The starting design was a 121-residue nanobody (VHH) that sat with all three CDR loops against an HTH LytTR-type domain-containing protein from Paenibacillus. Nobody measured binding here: every structure and outcome below is a computed prediction.

Target sequence: MIPIVNSQGSIMVVNISDIISISLLKGEIEIRTRTRRGRPLRSLNEYEQYLFPLGFEKASKSEIVNTNQIWRFCEQNQTLYFDKNRKIKGIKVSRRNQRNFKAL

Starting nanobody: QVQLVETGGGLVQPGGSLRLSCTASGFEYRFMVMHWVRQAPGKGLEWLSSISGISGRTSYADSVKGRFTISRDNAKNTLYLQMNSLQPDDTAVYFCARFPRYPEEYLNGYWGQGTQVTVSS

Structure prediction before any mutation:
């Protein structure tokens, strides 16, 4: 369980298994699930040591994805999607990481 | 949609070995962390081992570390458990499993029907 602070300042708790991605943008860390997003209360360093053994992987310099949450990798636009209808914002995979997500 | 089918169980003498297999379908197997769990008669579920999809990172419960080896073949959508130095306490039904992405997967996507392993003289 990870406590996060949403954009309205409310504290909520998310299960690690429900996390889709962790983004680092302009020095800010955002944890995203299917229904929630927010900043963690603790530093990312305290979580990283156990996230990668649980199936988290780098998609780019700024994105870590929970591979258990991936629906498909689209090779046409190099984007990870998390649902069939693409309602959840996809994550672009950097060129150096694309090999890790391709079927071949 | 999601199917996991365990095979390879059987009767073996103490000190013996077995290799379990689990074939997966209906999801992007290569991305998923996969698990082996077991249930001994009259007991709850015991987690044994996990392996990540992309990086192949493994972990083991202390009770099986050094005796069991988890592996996977992503081209064949297959998960393996090599079990060595089997003891009577290893007698159980063995299941392969994956974590759900969201709640509606809980009933159909978590584990297969299991394969019986019996360690007995």
């Amino acid at each position: 369980m990870i406590p996060i602070v949403n954009s309205q300042g409310s504290i909520m708790v998310v299960n690690i298994s429900d996390i889709i991605s962790i983004s680092l943008l302009k020095g800010e860390i955002e944890i995203r699930t299917r229904t929630r997003r927010g900043r963690p209360l603790r530093s990312l360093n305290e979580y990283e040591q156990y996230l990668f053994p649980l199936g988290f992987e780098k998609a780019s310099k700024s994105e870590i994805v929970n591979t258990n949450q991936i629906w498909r990798f689209c090779e046409q636009n190099q984007t990870l999607y998390f649902d069939k209808n693409r309602k959840i914002k996809g994550i672009k995979v950097s060129r150096r990481n694309q090999r890790n997500f391709k079927a071949l | 949609q999601v199917q996991l089918v365990e095979t390879g169980g059987g009767l073996v003498q103490p000190g013996g070995s077995l290799r379990l297999s689990c074939t997966a379908s209906g999801f992007e197997y290569r991305f998923m962390v996969m698990h082996w769990v077991r249930q001994a008669p009259g007991k709850g579920l015991e987690w044994l081992s996990s392996i990540s999809g992309i990086s192949g990172r493994t972990s083991y419960a202390d009770s099986v570390k050094g005796r069991f080896t988890i592996s996977r073949d992503n081209a064949k959508n297959t998960l393996y458990l090599q079990m060595n130095s089997l003891q009577p306490d290893d007698t159980a039904v063995y299941f392969c499993a994956r974590f759900p992405r969201y709640p509606e997967e809980y009933l159909n996507g978590y584990w297969g029907q299991g394969t019986q392993v019996t360690v007995s003289s």

Numbering runs sequentially along each chain, not by an antibody scheme. In CDR1, Glu28 formed a salt bridge with target Arg72, Arg30 hydrogen-bonded to the backbone of target Phe101, and Phe31 lay against target Thr67, Ile70 and Phe101. Binder Met32 and Val33 both met target Asn68. In CDR2, Ile54 and Ser55 gathered around target Glu57, while Arg57 reached target Phe52. From CDR3, Arg101 touched target Asn68 and Gln69, and Tyr102 touched target Arg34.

Each trial was compared with the parent, meaning the best design up to that point.

## Trial 1: Ser52→Thr

Following Ser52→Thr in CDR2, the target was predicted to be bound far better than by the parent. Serine had only grazed target Gly55, whereas threonine packed against both Pro53 and Gly55 in that loop. Its extra methyl group probably filled a small gap beside the glycine. The change was carried forward.

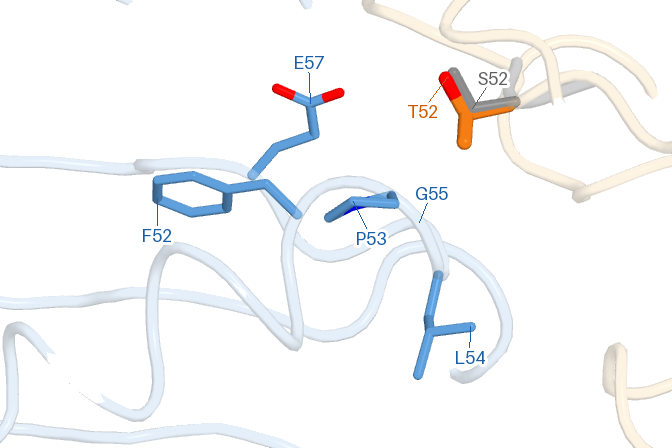
Ser52→Thr near target Pro53 and Gly55, with the old side chain gray, the new one orange and target residues blue. In every panel, a dashed line is a polar contact in that particular model; the text follows the consensus of the predictions, so the two can differ.

## Trial 2: Val33→Leu

After Val33→Leu in CDR1, the binder showed about the same computed affinity as the parent. The backbone hydrogen bond to target Asn68 survived, while the side chain's packing moved from that residue to target Leu54. This looked like an even trade, and the parent stayed.

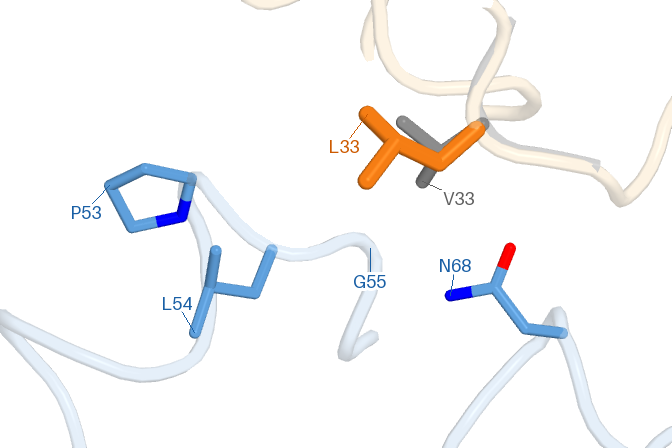
Val33→Leu beside target Leu54 and Asn68.

## Trial 3: Phe31→Val

In silico, Phe31→Val in CDR1 lowered affinity sharply. The ring had spanned target Thr67, Ile70 and Phe101, a mostly nonpolar patch that valine may be too short to cover. The variant could not be placed reliably, so its contacts were unknown, and phenylalanine was kept.

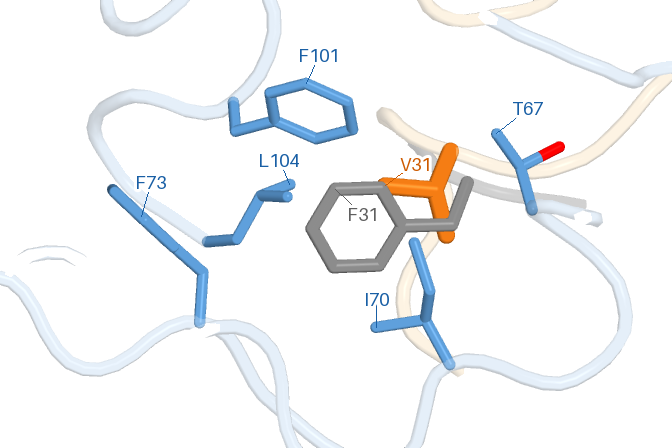
Phe31→Val with target Thr67, Ile70 and Phe101.

## Trial 4: Val33→Leu/Arg101→Gly

With Val33→Leu/Arg101→Gly, the target was expected to be bound better than by the parent. Binder Leu33 again reached target Leu54. In CDR3, Arg101 had no stable contact in this parent; its replacement brushed target Leu54, and binder Tyr102 gained packing against target Ile16.

Since Leu33 alone had been neutral, removing the arginine apparently made the difference, either by itself or by making room for the leucine. Both changes were carried forward.

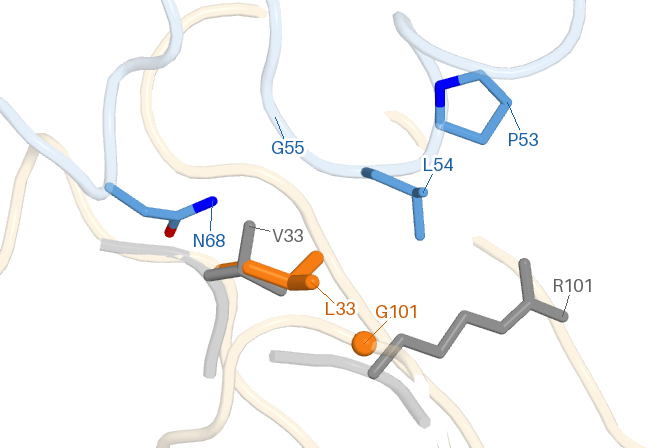
Val33→Leu/Arg101→Gly around target Leu54 and Asn68.

## Trial 5: Tyr102→Gly

Tyr102→Gly in CDR3 brought a gain in predicted affinity over the parent. Tyrosine had rested on target Ile16 and Leu54, and glycine made no lasting contact, so the contacts did not explain the gain. Perhaps a more flexible loop settled more easily. This variant became the parent.

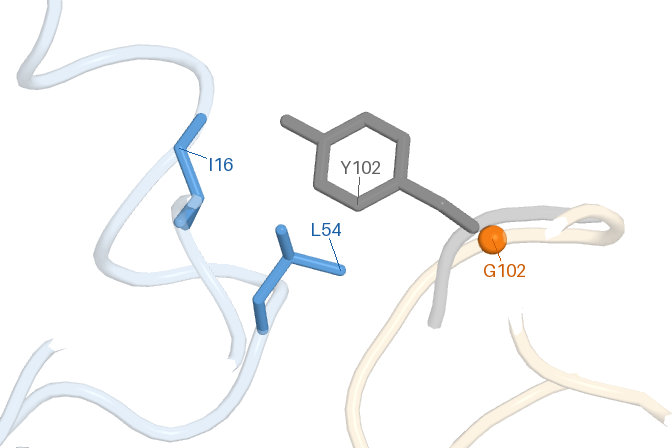
Tyr102→Gly next to target Ile16 and Leu54.

## Trial 6: Thr52→Ser

In the model, the reversal Thr52→Ser lowered affinity greatly. Serine found a hydrogen bond to target Glu57 but gave up the packing against target Pro53 and Gly55, and binder Phe31 lost its packing against target Thr67. As in trial 1, the methyl group's fit seemed to matter, and threonine stayed.

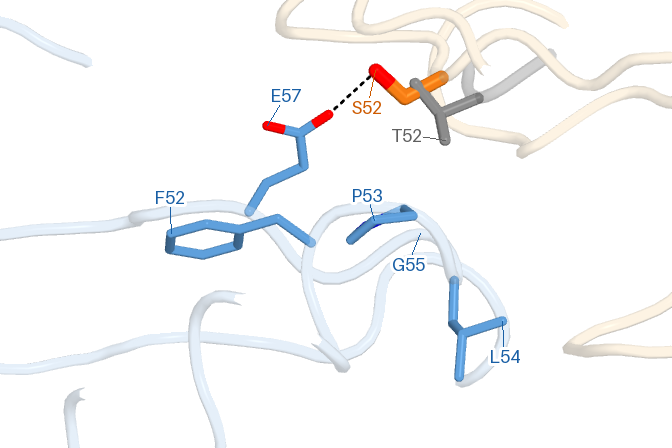
Thr52→Ser among target Pro53, Gly55 and Glu57.

## Trial 7: Phe31→Ser

Following Phe31→Ser, predicted binding was far weaker than the parent's. Serine added a hydrogen bond to the backbone of target Thr67 and touched target Leu104, but no longer reached target Ile70 or Phe101. Binder Arg30 also picked up target Leu104 while losing its bond to the target's Phe101 backbone. A new polar contact apparently could not replace the ring's packing, and the change was dropped.

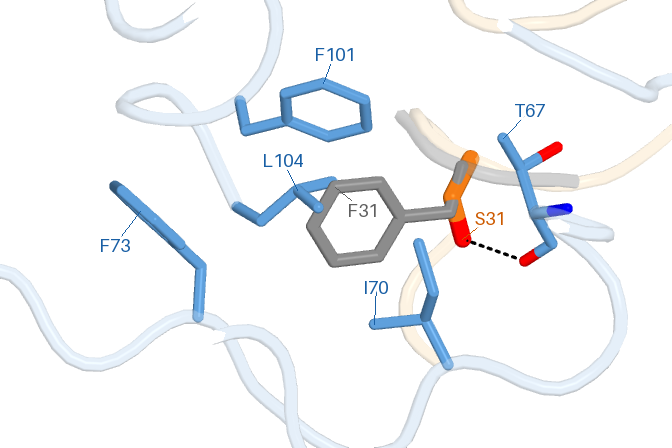
Phe31→Ser with target Thr67, Ile70, Phe101 and Leu104.

## Trial 8: Pro100→Asn

After Pro100→Asn in CDR3, modelled affinity was roughly level with the parent's. Asparagine lay against target Ser17 and Asn68 just as proline had, suggesting that this contact did not need proline's rigid ring. The parent was retained.

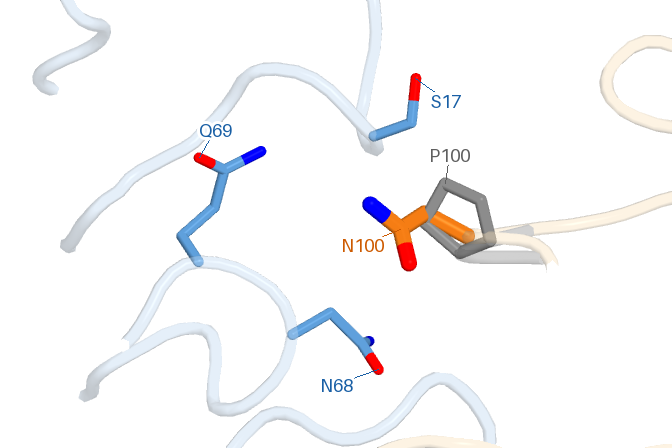
Pro100→Asn beside target Ser17 and Asn68.

## Trial 9: Phe31→Asn

In silico, Phe31→Asn cut affinity severely. Like serine, asparagine bonded to the target's Thr67 backbone and touched its Leu104, leaving its Ile70 and Phe101 behind. Binder Arg30 and Ile54 also lost their respective hydrogen bond and packing with target Phe101, though Ile54 gained target Leu104. The ring may therefore help seat other binder residues, and it was kept.

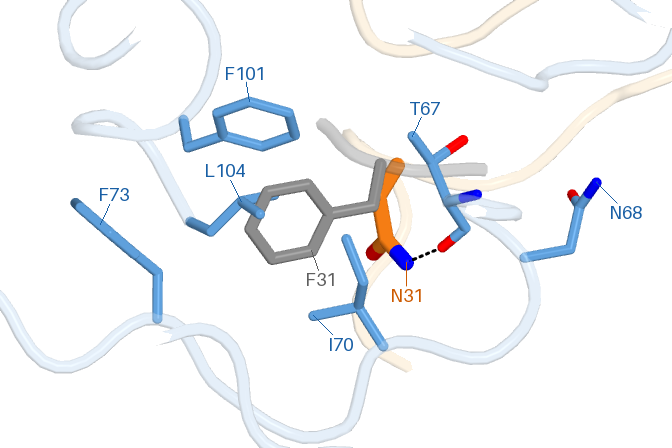
Phe31→Asn near target Thr67, Phe101 and Leu104.

## Trial 10: Phe31→Arg

With Phe31→Arg, the target was predicted to be bound far worse than by the parent. No dependable binding geometry emerged. Arginine is large, but putting its charge where the ring had met target Ile70 and Phe101 would probably be costly. The change was discarded.

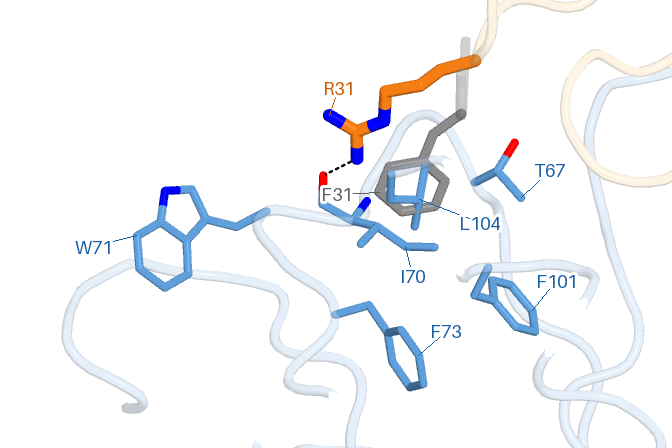
Phe31→Arg with target Thr67, Ile70, Phe73 and Phe101.

## Trial 11: Ser55→Thr/Arg57→Gly

After Ser55→Thr/Arg57→Gly in CDR2, the binder showed a large loss in computed affinity. Serine had held target Glu57 through both backbone and side chain; threonine kept the side-chain hydrogen bond and added packing, but lost the backbone bond. Glycine gave up the arginine's contact with target Phe52. Either loss could have been responsible, and neither change was kept.

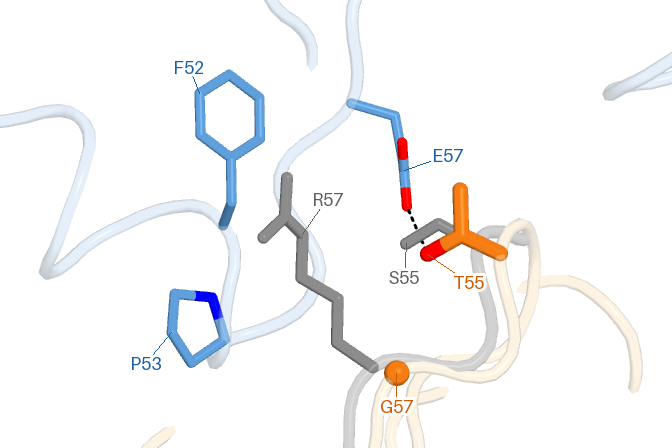
Ser55→Thr/Arg57→Gly alongside target Phe52 and Glu57.

## Trial 12: Glu105→Asp

In the model, Glu105→Asp in CDR3 left affinity essentially unaltered. Both acids hydrogen-bonded to target Ser17, so the site seemed to tolerate a side chain one methylene shorter. The parent kept its glutamate.

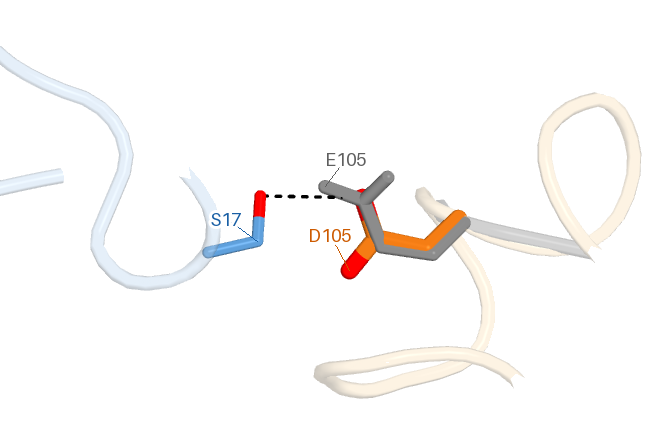
Glu105→Asp next to target Ser17.

## Trial 13: Met32→Asn

Following Met32→Asn in CDR1, the target was expected to be bound about as well as by the parent. Methionine had leaned on target Asn68, which the shorter, polar replacement hardly reached. That packing presumably contributed little. The parent stayed as it was.

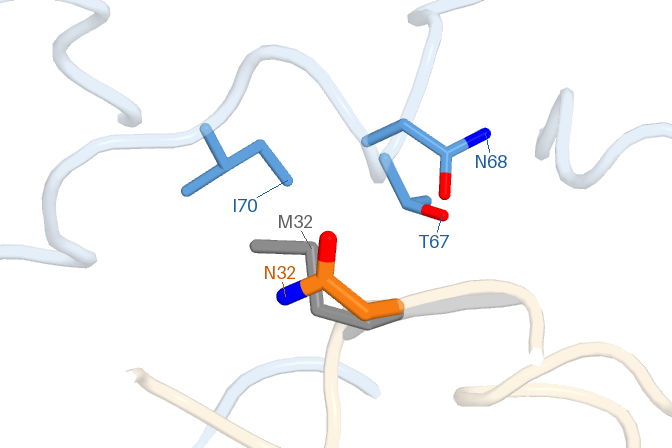
Met32→Asn near target Thr67, Asn68 and Ile70.

## Trial 14: Leu33→Val

The reversal Leu33→Val brought a loss in predicted affinity relative to the parent. Valine kept the backbone hydrogen bond but moved its packing from target Leu54 back to target Asn68, and binder Pro100 lost contact with target Ser17. Leucine had been neutral in trial 2, so its value seemed to depend on the CDR3 glycines introduced since. It was retained.

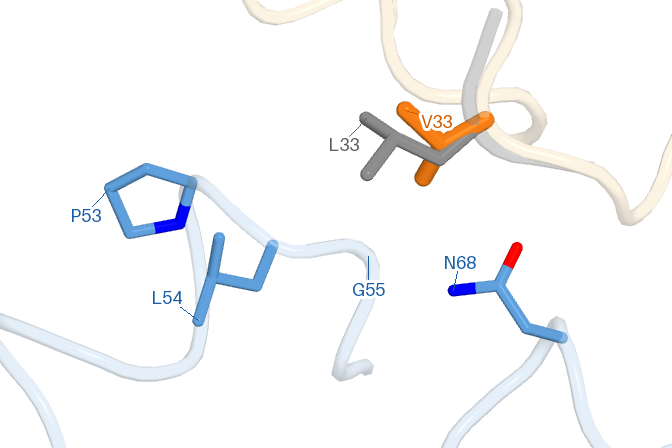
Leu33→Val beside target Leu54 and Asn68.

## Trial 15: Arg30→His/Gly101→Ile

In silico, Arg30→His/Gly101→Ile lowered affinity steeply. Arginine had bonded to the backbone of both target Phe101 and Lys102, whereas the shorter histidine reached only the first. Isoleucine packed more fully against target Leu54 than glycine had. The missing bond, added bulk in CDR3 or both might explain the drop, and the pair was set aside.

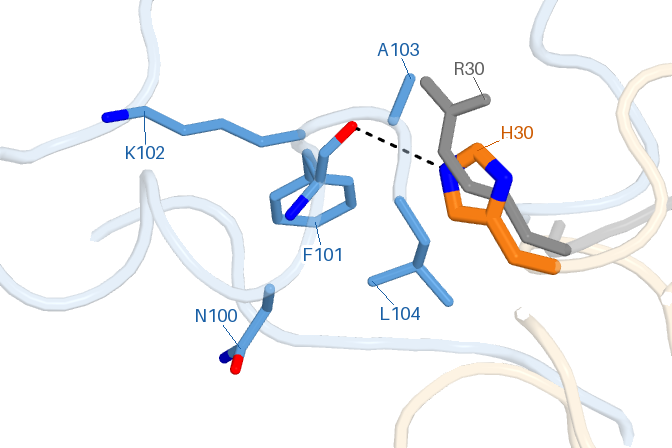
Arg30→His with target Phe101, Lys102 and Ala103.

## Trial 16: Ile54→Leu/Gly101→Ala

With Ile54→Leu/Gly101→Ala, modelled binding was weaker than the parent's. In CDR2, leucine still touched target Glu57 and Phe101 but exchanged target Asn100 for Thr67. In CDR3, alanine settled against target Leu54. The contacts showed no obvious cause, though altered branching or a stiffer loop could have contributed. Neither change was carried forward.

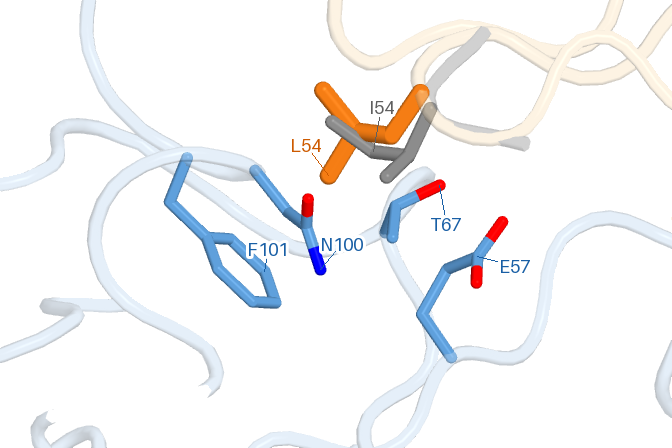
Binder Ile54→Leu among target Glu57, Thr67, Asn100 and Phe101.

## Trial 17: Phe31→Tyr/Thr52→His

After Phe31→Tyr/Thr52→His, predicted affinity fell far below the parent's. The variant had no trustworthy placement on the target. Tyrosine would bring a hydroxyl toward target Ile70 and Phe101, and histidine a ring where threonine had fitted against target Pro53 and Gly55. Either might have crowded the interface, and the parent stood.

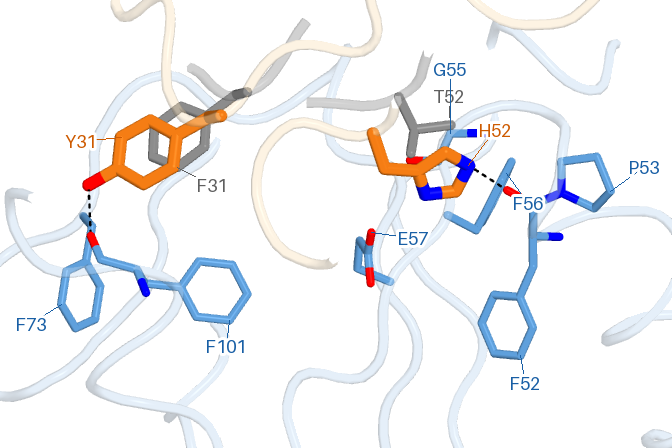
Phe31→Tyr/Thr52→His with target Pro53, Gly55, Phe73 and Phe101.

## Trial 18: Met32→Leu/Ile54→Tyr

In the model, Met32→Leu/Ile54→Tyr reduced affinity drastically, and the complex was too uncertain to read new contacts from. Binder position 32 had tolerated asparagine, so the likelier problem was a bulky tyrosine where isoleucine had met target Glu57, Asn100 and Phe101. Neither change was tested alone, however, and both were dropped.

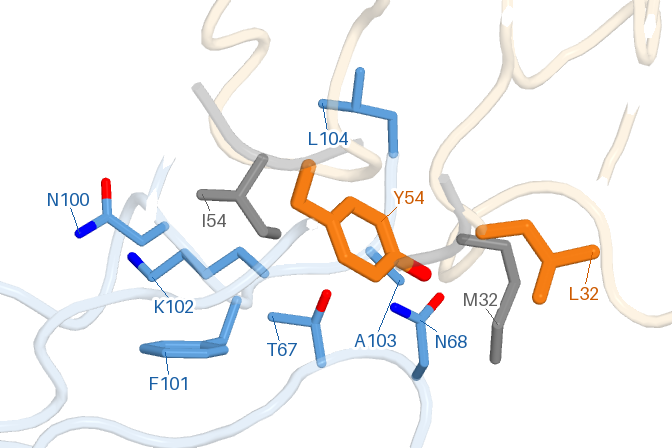
Met32→Leu/Ile54→Tyr near target Asn68, Asn100 and Phe101.

## Trial 19: Arg30→Ser

Following Arg30→Ser, the target was predicted to be bound far worse than by the parent. Serine lost the hydrogen bonds to the target backbone at Phe101 and Lys102 and the packing against its Ala103, merely skimming its Leu104. Binder Met32 also came away from target Asn68. Arginine's reach and multiple hydrogen-bond donors probably suited this stretch of backbone, and it stayed.

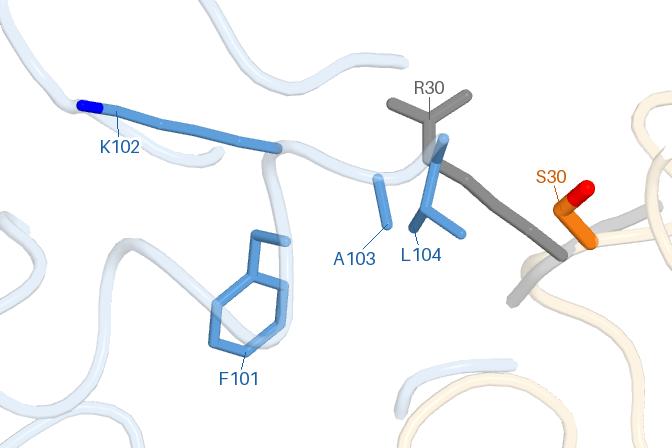
Arg30→Ser beside target Phe101, Lys102, Ala103 and Leu104.

## The final design

The best design overall came from trial 5 and carried Val33→Leu/Ser52→Thr/Arg101→Gly/Tyr102→Gly. It was predicted to bind far better than the start, with a confidently modelled interface.

Final sequence: QVQLVETGGGLVQPGGSLRLSCTASGFEYRFMLMHWVRQAPGKGLEWLSSITGISGRTSYADSVKGRFTISRDNAKNTLYLQMNSLQPDDTAVYFCARFPGGPEEYLNGYWGQGTQVTVSS

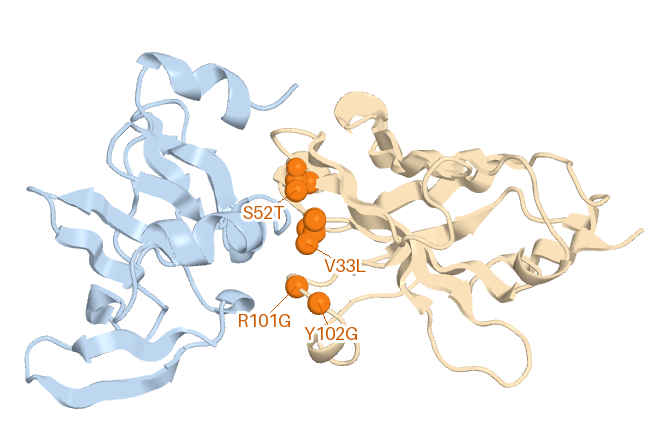
The final complex, with the target pale blue, the binder pale orange and the side chains that differ from the start as orange spheres.

## What this target wants from a binder

The predictions favored an interface carried by CDR1 and CDR2. The clearest preferences were a nonpolar aromatic ring at binder position 31 for target Thr67, Ile70 and Phe101, arginine at 30 for the target's C-terminal backbone, and threonine at 52 for target Pro53 and Gly55. Binder Leu33, reaching target Leu54, helped once CDR3 had glycines at 101 and 102. Keeping binder Ile54, Ser55 and Arg57 was also favored, though that evidence came only from paired changes. Binder positions 32, 100 and 105 each tolerated the one substitution tested there alone.

The predictions argued against small, polar or charged residues at binder position 31, against serine at 30 or 52 and, less certainly, against extra bulk at 52 or 54. At binder positions 101 and 102 they favored glycine, even where a larger side chain touched more of the target.